# Side-chain recognition between a minibinder and a methyltransferase DNA-binding domain

The target was the methylated-DNA-[protein]-cysteine S-methyltransferase DNA binding domain-containing protein from Micrococcales.

Target sequence: MDDTRVERILRVVECLPAGQVATYGDVGAVVGESPRLVGRVLATWGSNVPWWRVCNARGEIPGHLEQAYSHWQDEGTPLRVDGRVALGAARMDADALARLSAQRLAELGEG

Starting minibinder: EESYDEFFYSQYANFSKEEFLAEYDYLFKLMKKNIKGWPKKEQEKALKYFREEKIEIYKKFYGQ

In silico complex, binder last:
């Protein structure tokens, strides 16, 4: 795993505001990586970033529901009745995420 | 965490074929926009990764 690829993913996730989410695909599209890699990076190196603000396109983070749910409640993240993230209300515009994170990505070098 | 690939693939098991294809259509458009300023070789690499992942997941959950 290239350290620069990991760091780009983590920096984009760090830019997500409280109460909003992105999908693994959103983050991947912003950094030029597959959603699978994004998920793997967060599972392996994501403990110090707001990993609960990244979910799949159905508003789920399987295997971390209780911990994620606590964070979502604390941040006022819109939730469905079944406890999943209400993406229609919570999903950050991915173009906005790209713009918000652009400076942090540029700091890793011009690559 | 030991079986992260299994965890990751299980998320797509909840998608219908139509939801999966629509999501990837959206994501391809977004990626193309975001990487337009990249060196051409890096753009091609990123799109190749994304296309390969789409094909792999499609075969796993919707293919024959």
């Amino acid at each position: 795993m290239d350290d620069t690829r990991v760091e780009r993913i983590l920096r984009v996730v760090e830019c997500l505001p409280a109460g909003q989410v992105a999908t693994y695909g959103d983050v991947g599209a912003v950094v030029g990586e597959s959603p699978r890699l994004v998920g793997r990076v967060l599972a392996t190196w994501g403990s110090n970033v707001p990993w609960w603000r990244v979910c799949n396109a159905r508003g789920e983070i399987p295997g971390h529901l209780e911990q994620a749910y606590s964070h979502w409640q604390d941040e006022g993240t819109p939730l469905r009745v079944d406890g999943r993230v209400a993406l229609g209300a919570a999903r950050m515009d991915a173009d906005a995420l790209a713009r918000l994170s652009a400076q942090r990505l540029a700091e890793l070098g011009e690559g | 965490e030991e079986s992260y690939d299994e965890f990751f693939y299980s998320q797509y098991a909840n998608f219908s074929k139509e939801e999966f294809l629509a999501e990837y259509d959206y994501l391809f458009k977004l990626m193309k926009k975001n990487i337009k300023g990249w060196p051409k070789k890096e753009q091609e690499k990123a799109l190749k990764y994304f296309r390969e992942e789409k094909i792999e997941i499609y075969k796993k959950f919707y293919g024959q």

All structures and binding outcomes described here were predicted by computation, and none was measured in an assay.

## Helix 1 and its neighbours

In the first step, Q11L+M31Y+E53T weakened predicted binding and was set aside. Binder Q11, in helix 1, had rested on target N56, and M31, in helix 2, on target A29 and G32. In helix 3, binder E53 had touched target P35 and hydrogen-bonded to the R36 backbone. The variant could not be placed reliably on the target, so neither its contacts nor the edit responsible could be identified.

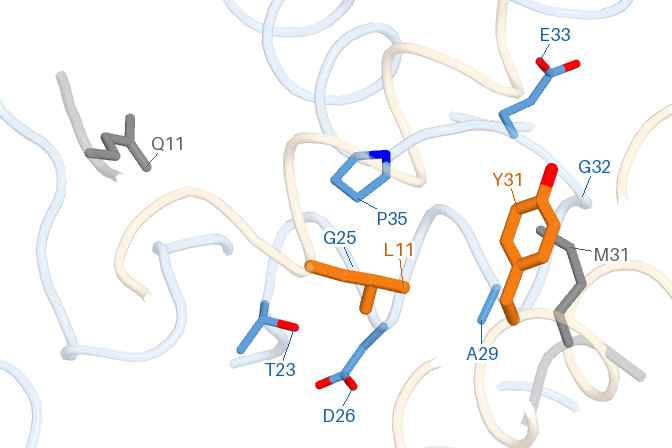
M31Y and Q11L, overlaid on the earlier pose near target G25, A29, G32 and P35, with old side chains gray, new ones orange and target residues blue. Throughout, dashed lines are the polar contacts of just the one model drawn; some don't hold up in repeat predictions, and the text doesn't count them.

F7L+Y12M, in helix 1, left predicted binding much the same, and the starting design was retained. The binder's F7 ring had covered target I61 and P62, whereas the smaller leucine kept only P62. Binder position 12 made no lasting contact with either side chain.

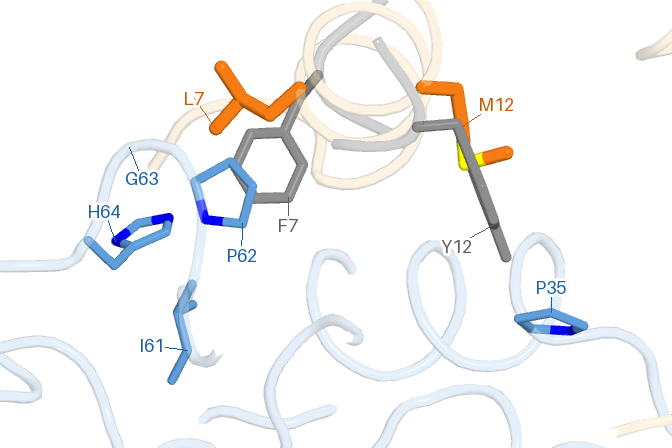
F7L and Y12M, shown with target P35, I61, P62 and H64.

The modelled interface improved with F15M, which became the best design so far. In the loop after helix 1, phenylalanine had lain against target A57 and R58, while methionine only grazed A57. However, binder Y4, F7 and Q11 gained contacts with target R36, E60 and R58, respectively, so the flexible side chain may have let helix 1 settle more closely.

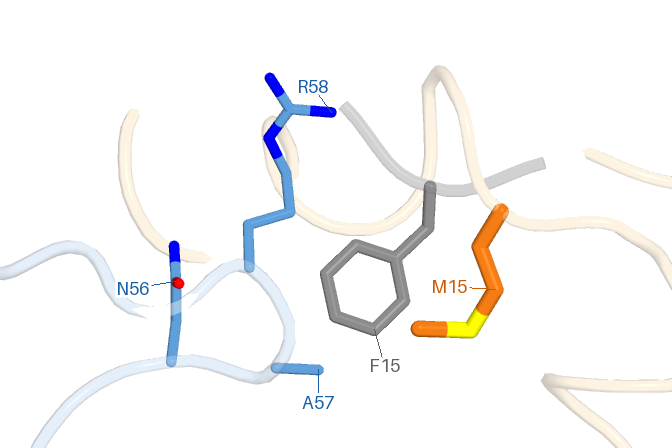
F15M beside target N56, A57 and R58.

Y9F made no appreciable difference by the score and was not kept. Removing the hydroxyl from this helix 1 residue exchanged a hydrogen bond to target R36 for packing against the same arginine, suggesting that the bond was dispensable.

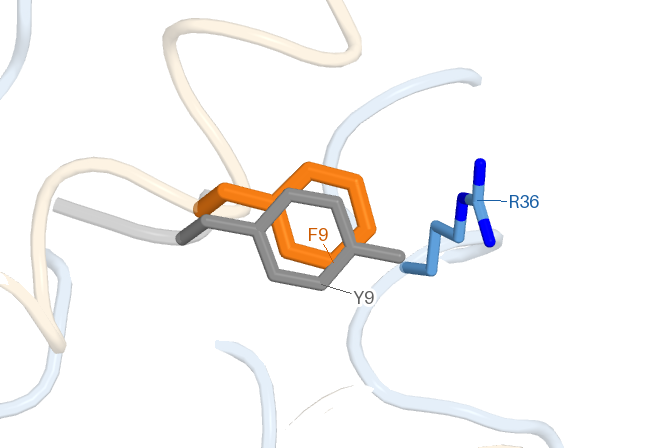
Y9F next to target R36.

Q11M was expected to reduce affinity, so glutamine stayed. It had fitted against target N56 and R58 and hydrogen-bonded to the A57 backbone. Methionine instead touched target Y24 and made a backbone hydrogen bond to N56, while binder Y4 and F7 lost contacts with that target loop. The glutamine amide probably helped to position the helix in a way a nonpolar side chain could not.

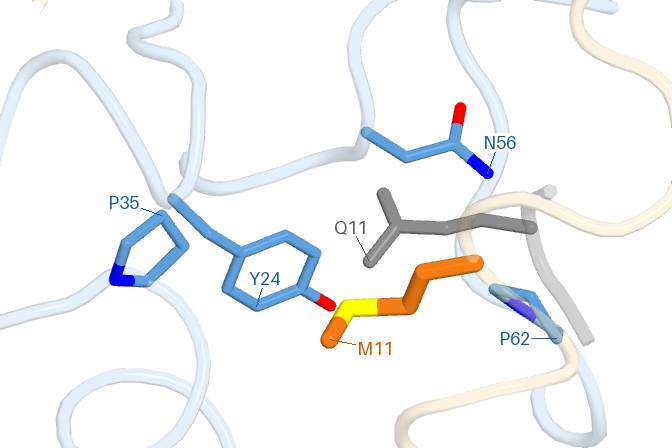
Q11M near target Y24, P35, N56 and P62, with the old binder overlaid on the new pose.

With N14K, predicted binding was much stronger, and the edit was carried forward. At the end of helix 1, asparagine had scarcely reached target R58, whereas lysine lay against it despite their shared positive charge. Packing between the long side chains may have outweighed repulsion, although this contact hardly explained so large a gain.

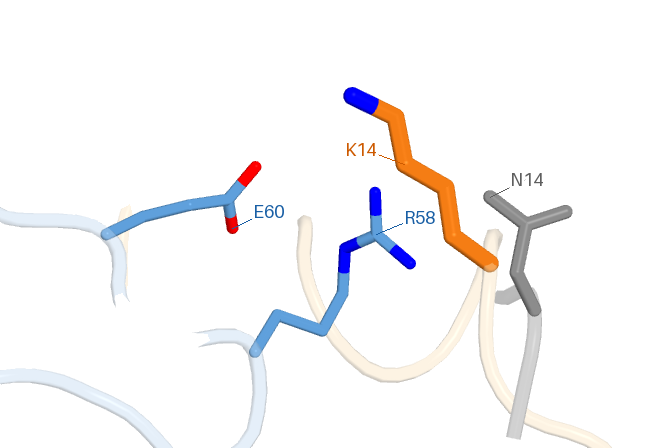
N14K alongside target R58 and E60.

Y4S was far inferior by the score and was discarded. Early in helix 1, tyrosine had spread across target R36, G39 and R40, while serine only brushed R40. Binder F7 also shifted, leaving target N56, E60 and I61 for G39. Glycine leaves room on a helix surface, and the ring plausibly filled that space between the arginines and steadied the binder.

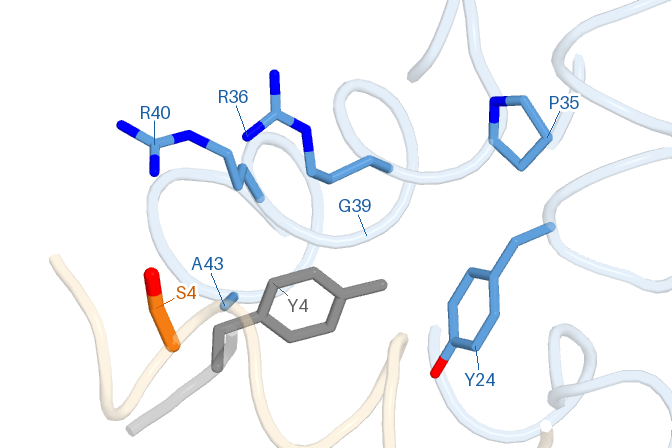
Y4S facing target R36, G39, R40 and A43.

## Helices 2 and 3 and the loop between them

E1N+Y49E was expected to enhance affinity and gave the new best design so far. At the binder's N terminus, a faint contact with target R40 disappeared. In helix 3, a tyrosine resting on target S34 became a glutamate close to the similarly charged target E33. These contacts did not explain the improvement, and neither edit was tested alone.

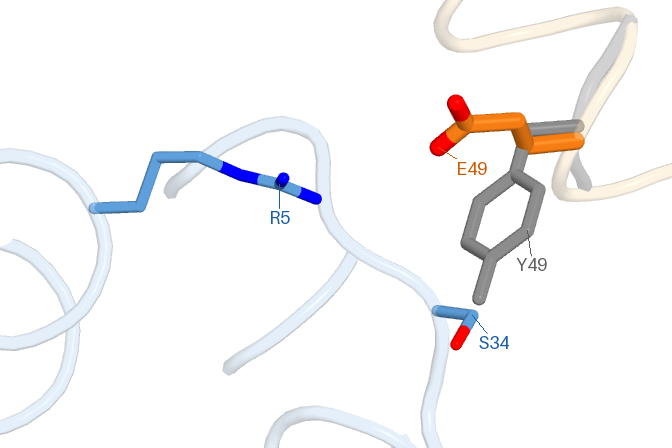
Y49E with target R5 and S34.

Predicted binding held level with Y26D, which was not adopted. The helix 2 tyrosine had only skimmed target D26, R91 and A94, and aspartate made no persistent contact. The ring apparently contributed little in this design.

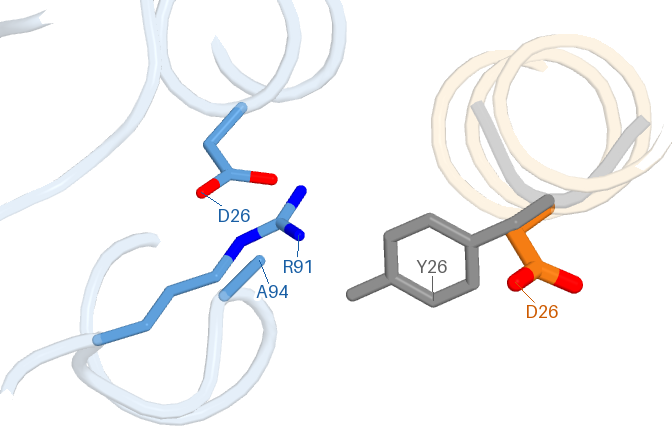
Y26D opposite target D26, R91 and A94.

The next step, W38Y+F50L+E53L, improved the modelled interface, and all three edits were kept. In the binder's loop, tryptophan had covered target V31 and G32; tyrosine stayed on V31 and hydrogen-bonded to its backbone. In helix 3, binder L50 touched target P35 more lightly than phenylalanine had, while position 53 traded a hydrogen bond to target S34 for packing on P35 and R36. Leucine may suit the proline ring and the arginine's hydrocarbon stem, but the credit could not be divided. Binder Y26 also gained a hydrogen bond to target D26.

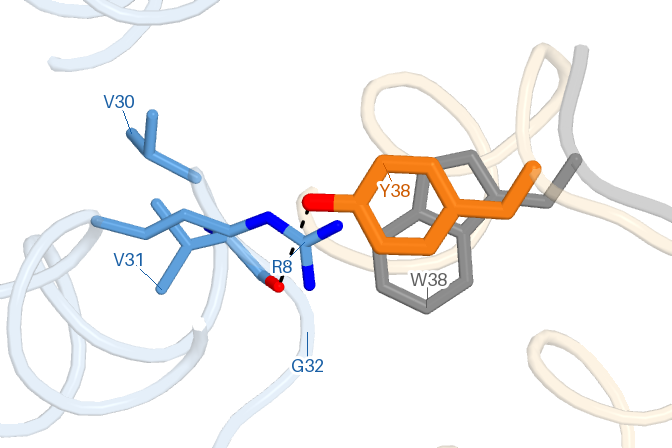
W38Y beside target R8, V30, V31 and G32.

## Aromatic contacts and charged partners

F8N+E23D+Y26F was inferior by the score and was dropped. In helix 1, binder F8 had covered target P35 and R36; asparagine instead hydrogen-bonded to target N56 and touched P62. In helix 2, the shorter D23 lost the salt bridge to target R91, and F26 lost the hydrogen bond to target D26. Binder Y4 also left target R36, G39 and R40, suggesting that the combination displaced helix 1.

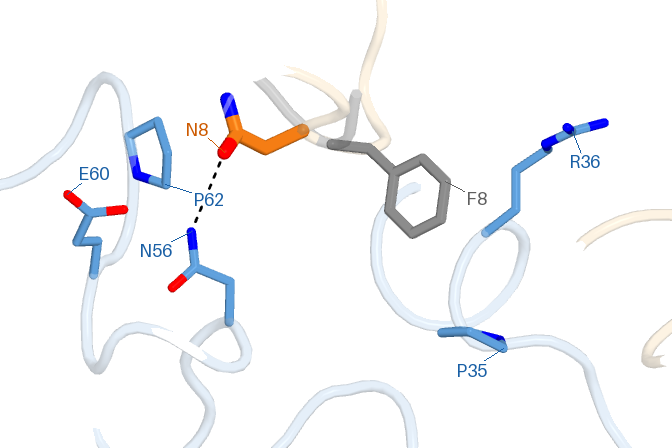
F8N among target P35, R36, N56 and P62.

E23Q+L30I, both in helix 2, had little effect on expected affinity and was not retained. Isoleucine sat on target A29 and A94 as leucine had, while neutral glutamine gave up the salt bridge to target R91. The hydrogen bond from binder Y26 to target D26 vanished too. Tolerance of both losses pointed toward F8N as the liability in the previous step, without proving it.

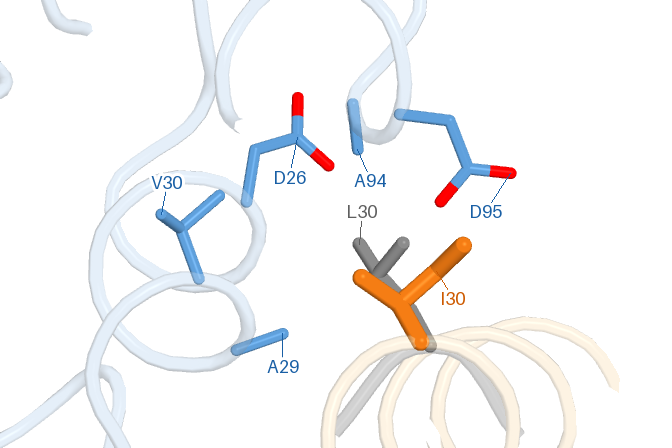
L30I near target A29, V30, A94 and D95.

The modelled interface neither improved nor deteriorated with Y9Q+Y38W, so both tyrosines remained. Binder Q9 made only glancing contact with target R36, and W38 again lay over target V31 and G32 without the backbone hydrogen bond. Neither tyrosine's hydrogen bond seemed essential, hinting that the earlier gain involving W38Y owed more to the helix 3 edits.

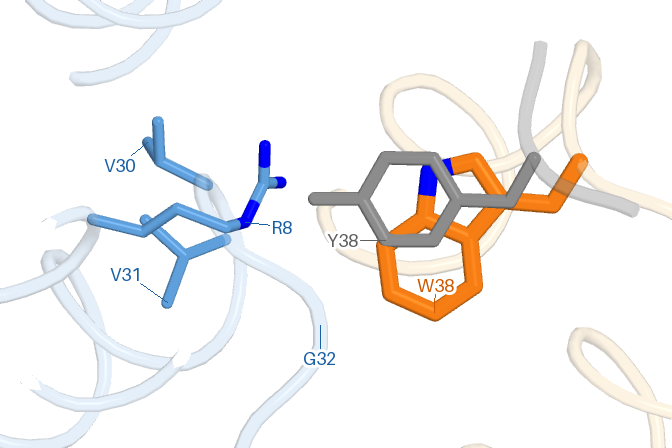
Y38W with target R8, V30, V31 and G32.

D5A+L30H+K33R was comparable by the score to the best design so far, which stayed in place. Alanine removed a helix 1 salt bridge to target R40. In helix 2, histidine left target A29, kept A94 and hydrogen-bonded to D95, while arginine preserved lysine's salt bridge to target D95. The effects may have been small or may have cancelled.

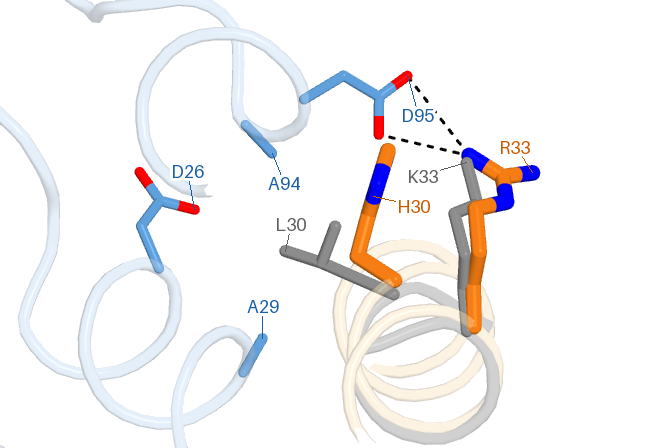
L30H and K33R facing target A29, A94 and D95.

Y38L left expected affinity essentially unchanged and was not taken forward. Leucine lost the hydrogen bond to the target's V31 backbone and only brushed target R8 and V31. With tyrosine, tryptophan and leucine all accommodated, this binder loop position appeared permissive.

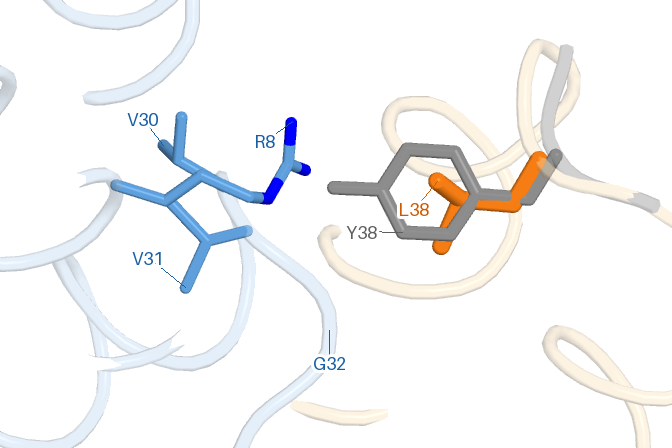
Y38L near target R8, V30, V31 and G32.

With Q11D+L53A+E56D, the modelled interface deteriorated sharply, and the edits were rejected. Binder D11 hydrogen-bonded to target N56 but lacked glutamine's contacts with target A57 and R58. In helix 3, A53 no longer reached target P35 and R36, and D56 lost the salt bridge to target R36. Every edit shortened a side chain, so lost reach was a likely cause, though the share of each was unknown.

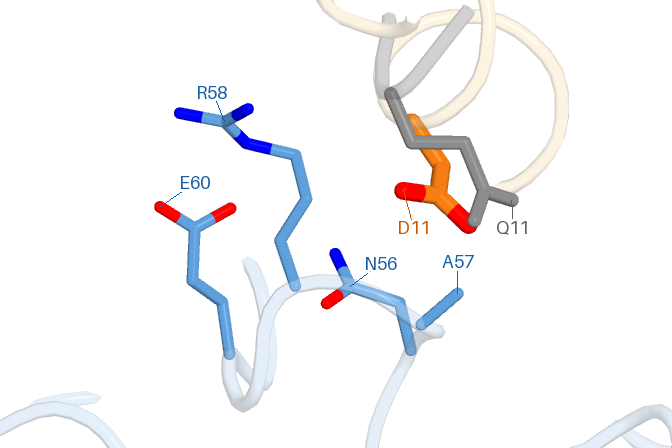
Q11D beside target N56, A57, R58 and E60.

## The interface as a whole

The best design overall carried E1N+N14K+F15M+W38Y+Y49E+F50L+E53L. Its interface was modelled with confidence, and its predicted binding was far stronger than that of the start.

Final sequence: NESYDEFFYSQYAKMSKEEFLAEYDYLFKLMKKNIKGYPKKEQEKALKELRELKIEIYKKFYGQ

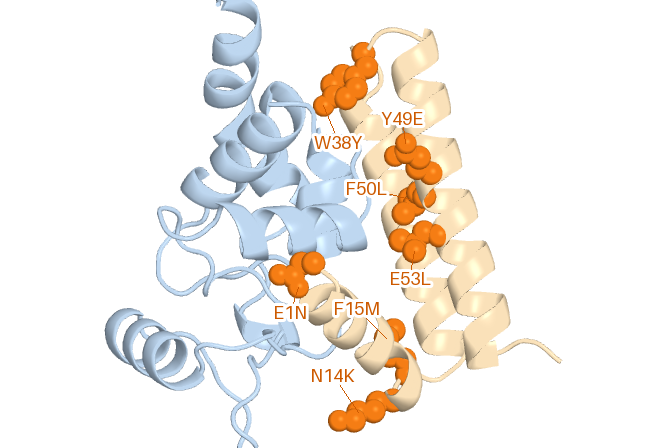
The final complex, with the target pale blue, the binder pale orange and side chains that differ from the start as orange spheres.

The predictions favored a binder that covered the target helix from P35 to R40 with large side chains. The clearest case was the aromatic ring of binder Y4, lying over target G39 and the flanking arginines. Binder F8, a nonpolar L53 and an E56 long enough to pair with target R36 were also favored, on evidence from combined edits only. Against the target's N56 to R58 loop, single edits supported a hydrogen-bonding glutamine at binder position 11, lysine at 14 and flexible methionine at 15.

Binder positions 7, 9, 23, 26, 30 and 38 each accepted a substitution with little predicted effect. Several hydrogen bonds and salt bridges appeared expendable, and nearby like charges did not preclude a gain. What the predictions argued against was a small residue at position 4, replacement of the glutamine at 11 and, less certainly, shorter side chains at 8, 53 and 56, where the binder met target P35 and R36.